The target was thioredoxin from Anoxynatronum.

Target sequence: MSLTEIHTMESLETVLQTEKRVLLYIGDADCAVCRSTKPRIQTMMKSYPLWAGVEASAQKTPDIAGQYLVFSIPAVLMFVEGKEIFRSARFLDFQQIQQVFQRQMMQEE

Starting minibinder sequence: MVEFEVEEREDRVIAKYPLEGGGWFLLRFNKKTKYLSYADVYDEAEVEGPFRVLGRIKVKDEKDFLEKARKRIEAFLAQQ

Predicted complex (target, then binder):
């Protein structure tokens, strides 16, 4: 599953208003850890099609990191109904990310 | 309330918080553009010169900069 690229705060805010479940990945192309973690997030999201996935570049769109108080990359922020419910940064906690996906899937049933 | 160093320049205001491993969490207000830009930096040249911006937010003036800088330092420390 590819992540939709976000280039402005306005685009991010629109996604958060229109999609019930959003995962935001923040990274950069020259970030070595990002090169391994982004594909892993994309693979994981294949099992959770109700989640919209978006990505932003910290270097190209630093306003997003500034607004959401992000201080390390890679960063994953997860939102339900526009409200941030979980984040993980620098050393991504894939177990916790998986648990958030699973809990939100169960709540829809 | 966190304490941090503030240095005034003609065209900018510099806020910095020392990091335990060396270096600074640096925030800089550009008085012309009204941007607060920040990153952790480890080279003294980056305090006064160019640095690779991690995050940025628009601010109204120096008072607003200091308030938003404090918020970012506090959030940074809470996330460590």
């Amino acid at each position: 599953m590819s992540l939709t690229e976000i280039h402005t705060m306005e685009s991010l805010e629109t996604v958060l208003q229109t999609e019930k479940r959003v995962l935001l990945y923040i990274g950069d192309a020259d970030c070595a850890v990002c090169r391994s973690t982004k594909p892993r997030i994309q693979t994981m999201m294949k099992s959770y099609p109700l989640w919209a996935g978006v990505e932003a570049s910290a270097q190209k769109t630093p306003d997003i990191a500034g607004q959401y108080l992000v201080f390390s990359i890679p960063a994953v922020l997860m939102f339900v109904e526009g409200k941030e419910i979980f984040r993980s940064a620098r050393f991504l906690d894939f177990q916790q990310i998986q648990q958030v996906f699973q809990r939100q899937m169960m709540q829809e049933e | 309330m966190v304490e941090f160093e503030v240095e005034e320049r003609e065209d900018r205001v510099i806020a910095k918080y020392p990091l335990e491993g060396g270096g600074w969490f640096l925030l800089r207000f550009n008085k012309k553009t009204k941007y607060l830009s920040y990153a952790d930096v480890y080279d003294e040249a980056e305090v006064e010169g160019p640095f690779r911006v991690l995050g940025r937010i628009k601010v109204k003036d120096e008072k607003d900069f200091l308030e938003k800088a404090r918020k970012r330092i506090e959030a940074f420390l809470a996330q460590q």

All structures and effects on binding described here were predicted by computation, and none was measured.

With R52K installed, the first mutant was predicted to be a far superior binder, and it became the current lead. Arg52, in a binder loop, had formed a salt bridge with target Asp30 and rested against target Gln59, and lysine did the same. The shorter cationic side chain may have fitted the site more comfortably, but the contacts alone did not explain the gain.

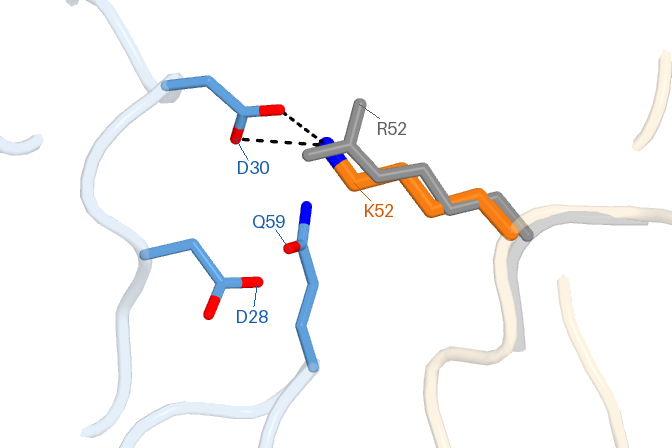
R52K beside target Asp28, Asp30 and Gln59, with the old side chain in gray, the new one in orange and target residues in blue. Here and below, any dashes link polar atoms that lie close in one sampled model; the discussion ignores those that don't recur across predictions.

The predicted affinity of mutant L54E was sharply down. Leu54, on the binder's fifth strand, had lain against target Phe71, whereas the glutamate mutant could not be placed reliably on the target. Burying a carboxylate beside an aromatic ring was probably too costly.

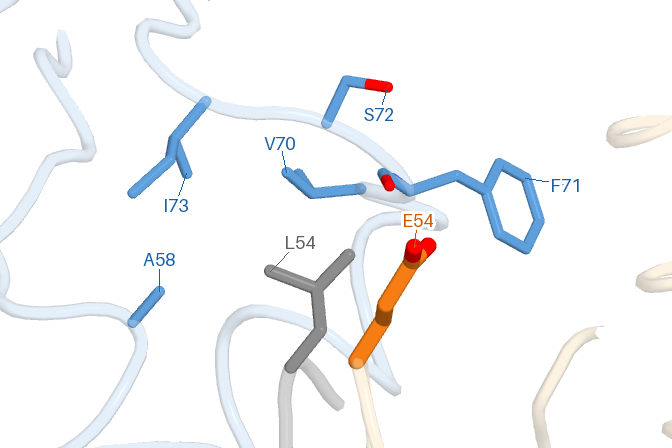
L54E with target Ala58, Val70, Phe71, Ser72 and Ile73.

Following Y38F, predicted binding was greatly reduced. Tyr38, on the binder's fourth strand, had hydrogen-bonded to the backbone of target Ala65 and Val70 while its ring met Gly66 and Phe71. Phenylalanine kept the ring contacts but lacked the hydroxyl for those bonds, and binder Val53 also parted from target Pro62. The hydroxyl therefore appeared to be an important anchor.

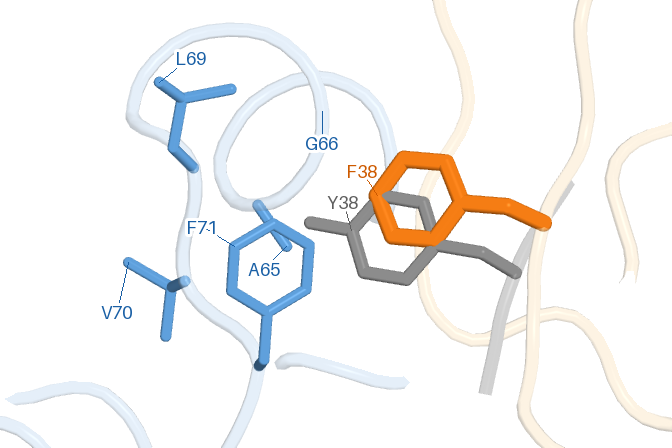
Y38F with target Ala65, Gly66, Leu69, Val70 and Phe71.

With R72G in place, the design was modelled as an inferior binder. Arg72, in the binder's second helix, had hydrogen-bonded to the backbone of target Gly66 and leaned on Leu69 and Phe71; glycine only grazed Phe71. Binder Gln79 also lost its hold on the target. New contacts elsewhere, including binder Ile57 against target Gly66, evidently did not compensate.

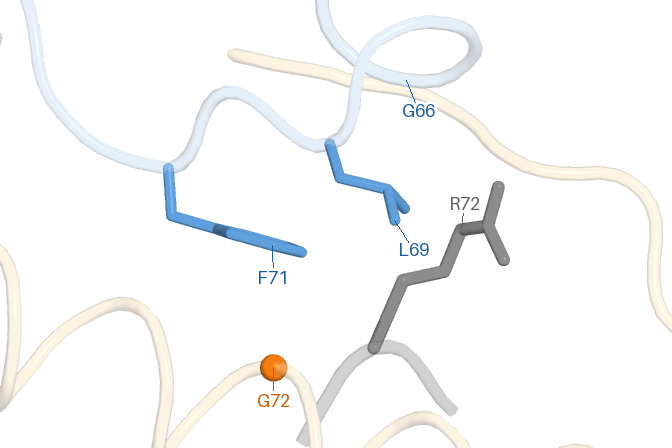
R72G with target Gly66, Leu69 and Phe71.

For mutant Q79I, computed affinity fell steeply. Gln79, near the end of the same binder helix, had hydrogen-bonded to the backbone of target Leu69 and touched Phe71. Isoleucine could not form that bond and scarcely reached the ring, suggesting that the position needed glutamine's polar tip.

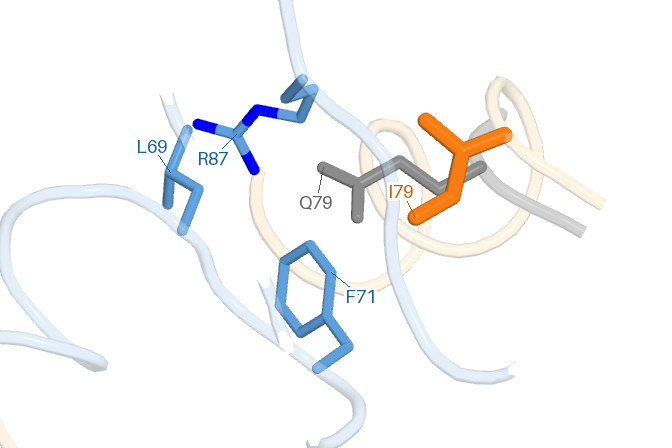
Q79I with target Leu69, Phe71 and Arg87.

After the change F25W, binding was predicted to be much weaker. Phe25, on the binder's third strand, had sat against target Phe71, as did the tryptophan. The larger indole may have crowded the site, although the contacts revealed no cause.

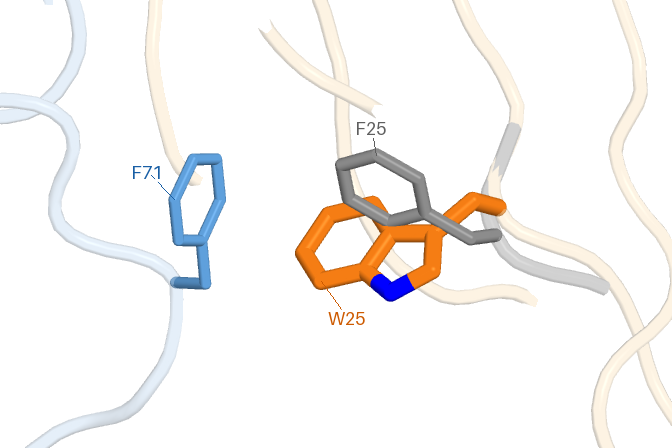
F25W with target Phe71.

Installing R72L gave a binder predicted to be superior, and this mutant, which retained R52K, became the current lead. Leucine gave up arginine's bond to target Gly66 and its contact with Leu69 but stayed against Phe71. Meanwhile, binder Ile57 reached target Gly66, and binder Gln79 gained a hydrogen bond to target Arg87. A substantial nonpolar side chain plausibly suited the aromatic ring, covering it as glycine could not.

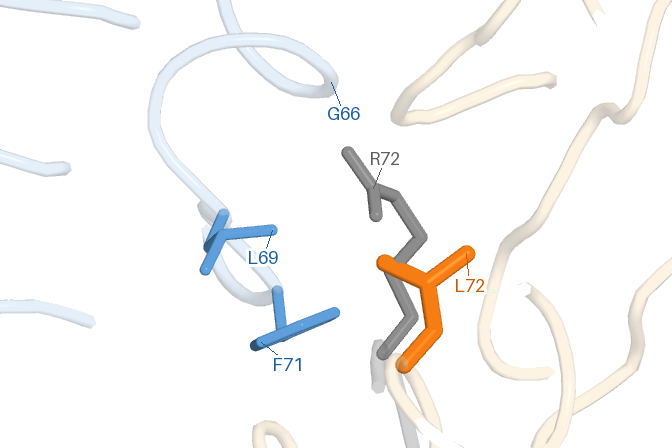
R72L with target Gly66, Leu69 and Phe71.

When Y38F was made in this new lead, predicted affinity was far down. The binder's ring still met target Gly66 and Phe71, but the bonds to the backbone of Ala65 and Val70 were again lost. Binder Leu72 had apparently not lessened the need for the hydroxyl.

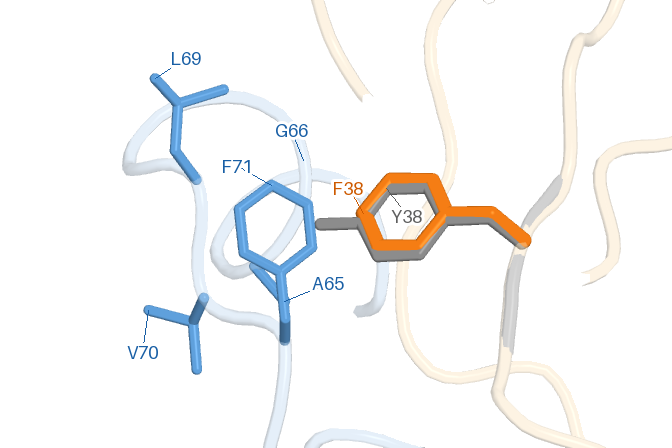
Y38F shown with target Ala65, Gly66, Leu69, Val70 and Phe71.

Following N30D, modelled binding was essentially unaltered, and the change was not kept. Neither asparagine nor aspartate at this position on the binder's third strand made lasting contact with the target, which probably explained why the added charge mattered little.

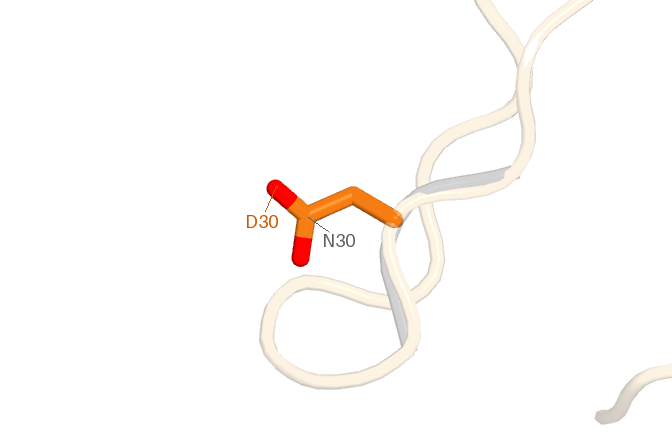
N30D, with no target residue near enough to be drawn.

With L72S installed, the binder was expected to prove far inferior. Serine still touched target Phe71, but binder Gln79 lost its bond to target Arg87, while binder Gln80 gained one to target Arg90. A small polar side chain presumably covered the ring less well than leucine, consistent with the glycine result.

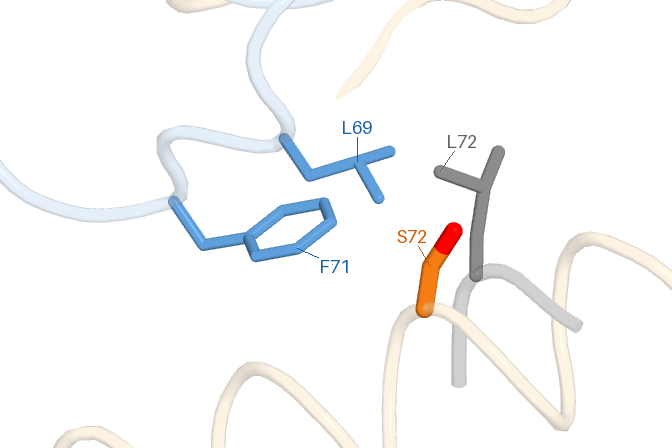
L72S with target Leu69 and Phe71.

Predicted affinity stayed about flat for mutant E48D, and the current lead was retained. The change shortened an acidic side chain in the binder's first helix, where neither version engaged the target consistently.

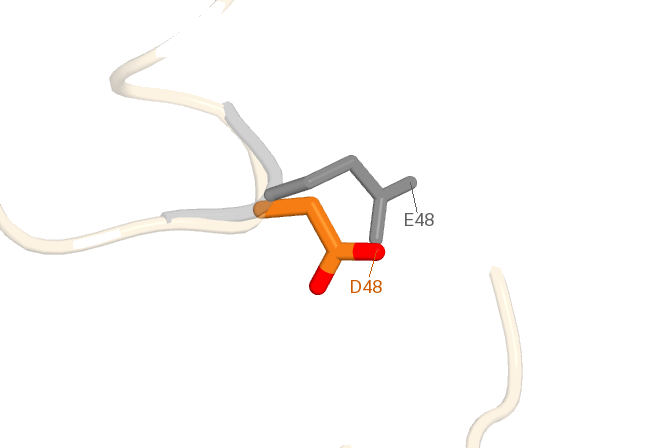
E48D, with no target residue close enough to appear.

After K52M, computed binding was greatly diminished. Methionine preserved the binder loop's contact with target Gln59 but could not form the salt bridge with target Asp30. Because methionine resembles lysine in length and flexibility, the missing positive charge was the likely cause.

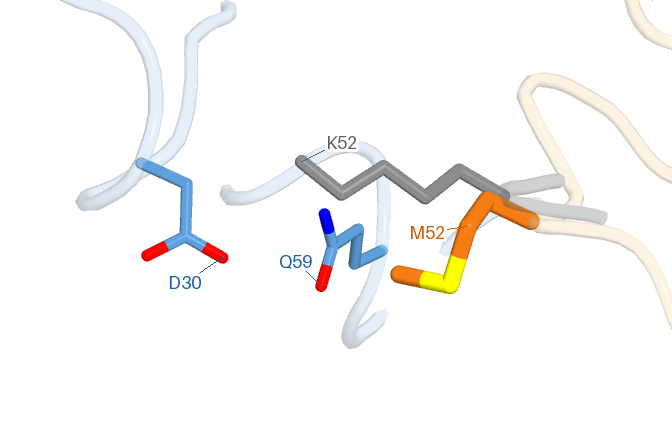
K52M with target Asp30 and Gln59.

Carrying Q79L, the design was predicted to be a much poorer binder. Leucine maintained contact with target Phe71 but forfeited glutamine's hydrogen bonds to the target's Leu69 backbone and to Arg87. As with isoleucine, a nonpolar group seemed unable to replace the amide.

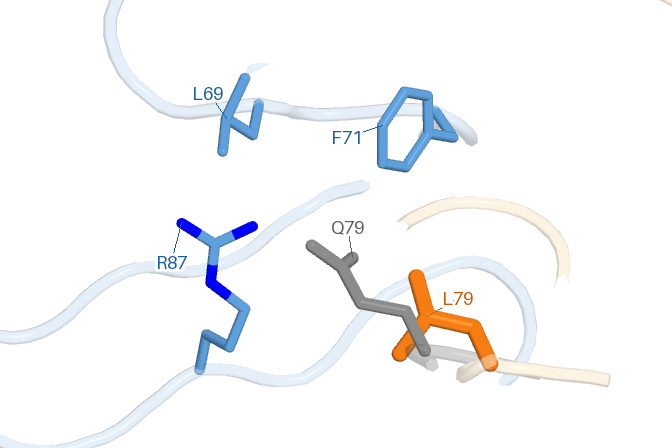
Q79L with target Leu69, Phe71 and Arg87.

Mutant Y38E showed a large drop in predicted affinity. Where tyrosine had bonded to the target backbone and lain against Gly66 and Phe71, glutamate yielded no dependable model of the complex. A carboxylate offers neither a ring nor a hydrogen-bond donor, and its charge was probably unwelcome here.

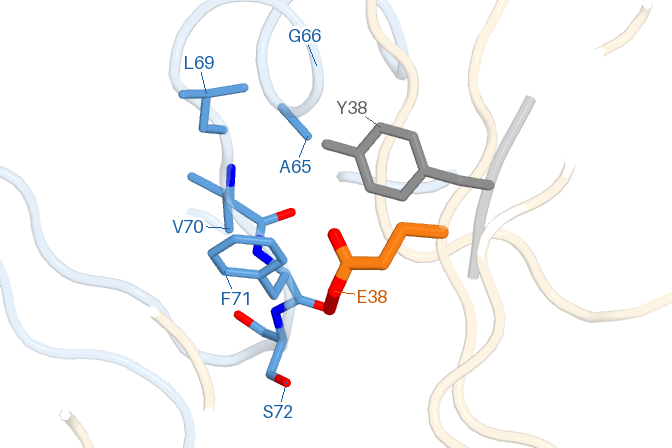
Y38E with target Ala65, Gly66, Leu69, Val70, Phe71 and Ser72.

Following Y38M, binding was computed to be severely reduced. The binder's position on the target became uncertain, so no new contacts could be assigned. Methionine is hydrophobic, but it presumably could not reproduce tyrosine's flat ring or its bonds to target Ala65 and Val70.

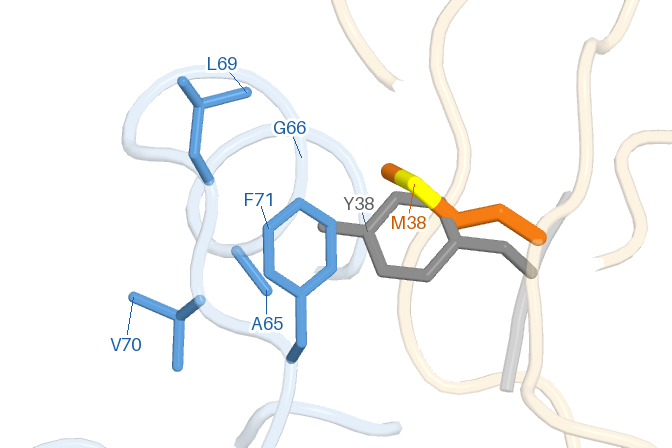
Y38M with target Ala65, Gly66, Leu69, Val70 and Phe71.

With A75K introduced, the binder was predicted to be inferior. Ala75, in the binder's second helix, had abutted target Phe71. Lysine kept that contact and reached target Leu69, but binder Gln79 lost its hydrogen bonds to target Leu69 and Arg87. The long side chain may have displaced the glutamine one helical turn away.

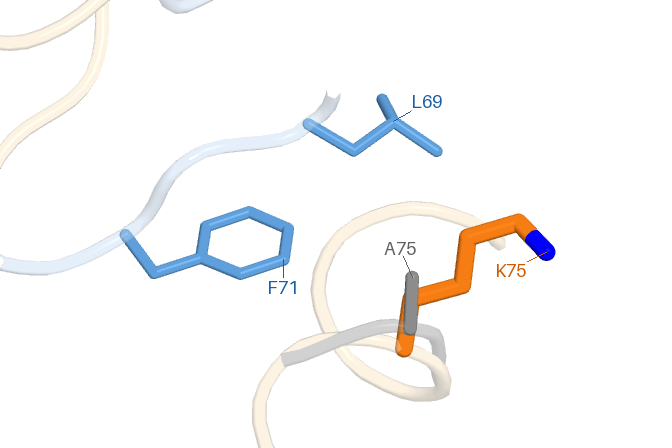
A75K with target Leu69 and Phe71.

The modelled affinity of mutant L54T was roughly level with that of the current lead, and the change was not carried forward. Threonine met target Phe71 as leucine had, so this position seemed to accept a smaller neutral residue despite rejecting glutamate. Binder Gln79 lost its bond to target Arg87 without evident cost, suggesting that this bond was dispensable.

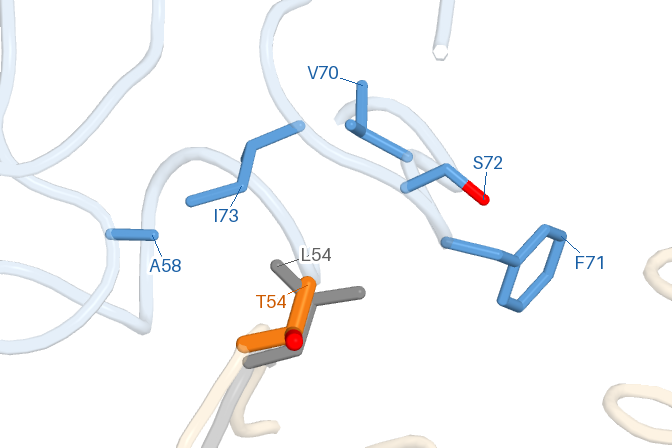
L54T with target Ala58, Val70, Phe71, Ser72 and Ile73.

After Y38Q, predicted binding was much reduced. No trustworthy arrangement of the complex emerged to compare with tyrosine's contacts. Glutamine can donate hydrogen bonds, but it probably lacked the reach and rigidity to engage the target backbone while also covering Phe71.

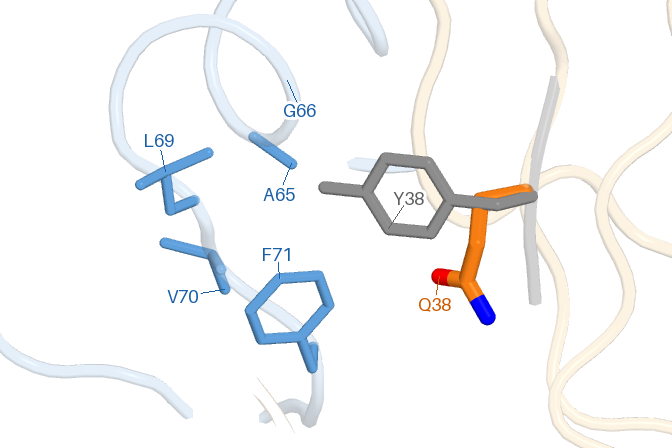
Y38Q laid onto the earlier design's pose, with target Ala65, Gly66, Leu69, Val70 and Phe71.

The best design overall carried R52K and R72L. It was predicted to bind far better than the starting design, and its interface was modelled with confidence.

Final sequence: MVEFEVEEREDRVIAKYPLEGGGWFLLRFNKKTKYLSYADVYDEAEVEGPFKVLGRIKVKDEKDFLEKARKLIEAFLAQQ

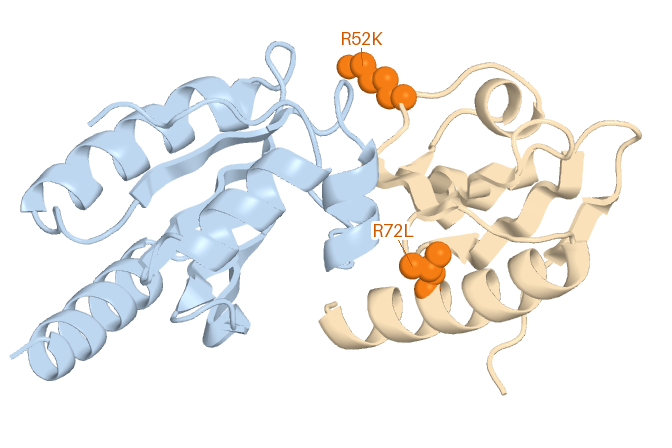
The final complex, with the target in pale blue, the binder in pale orange and the side chains changed by R52K and R72L as orange spheres.

Taken together, the predictions favored a binder that surrounded target Phe71 with largely nonpolar side chains: Phe25, Tyr38, Leu54, Leu72, Ala75 and Phe76. Leucine served best among the residues tried at position 72, while position 54 also tolerated threonine. Around this cluster they favored specific polar groups on the binder, namely the Tyr38 hydroxyl for the backbone of target Ala65 and Val70, the Gln79 amide for that of target Leu69, and a positive charge at position 52, preferably lysine, for target Asp30. Binder Val53, Arg56 and Ile57 extended the interface over target Pro62, Asp63 and Gly66, although, like Phe76, they were never varied. On the binder, the predictions argued against replacing Tyr38, making position 79 aliphatic, neutralizing position 52, enlarging Phe25 to tryptophan, shrinking position 72 to glycine or serine, and placing glutamate at 54 or lysine at 75.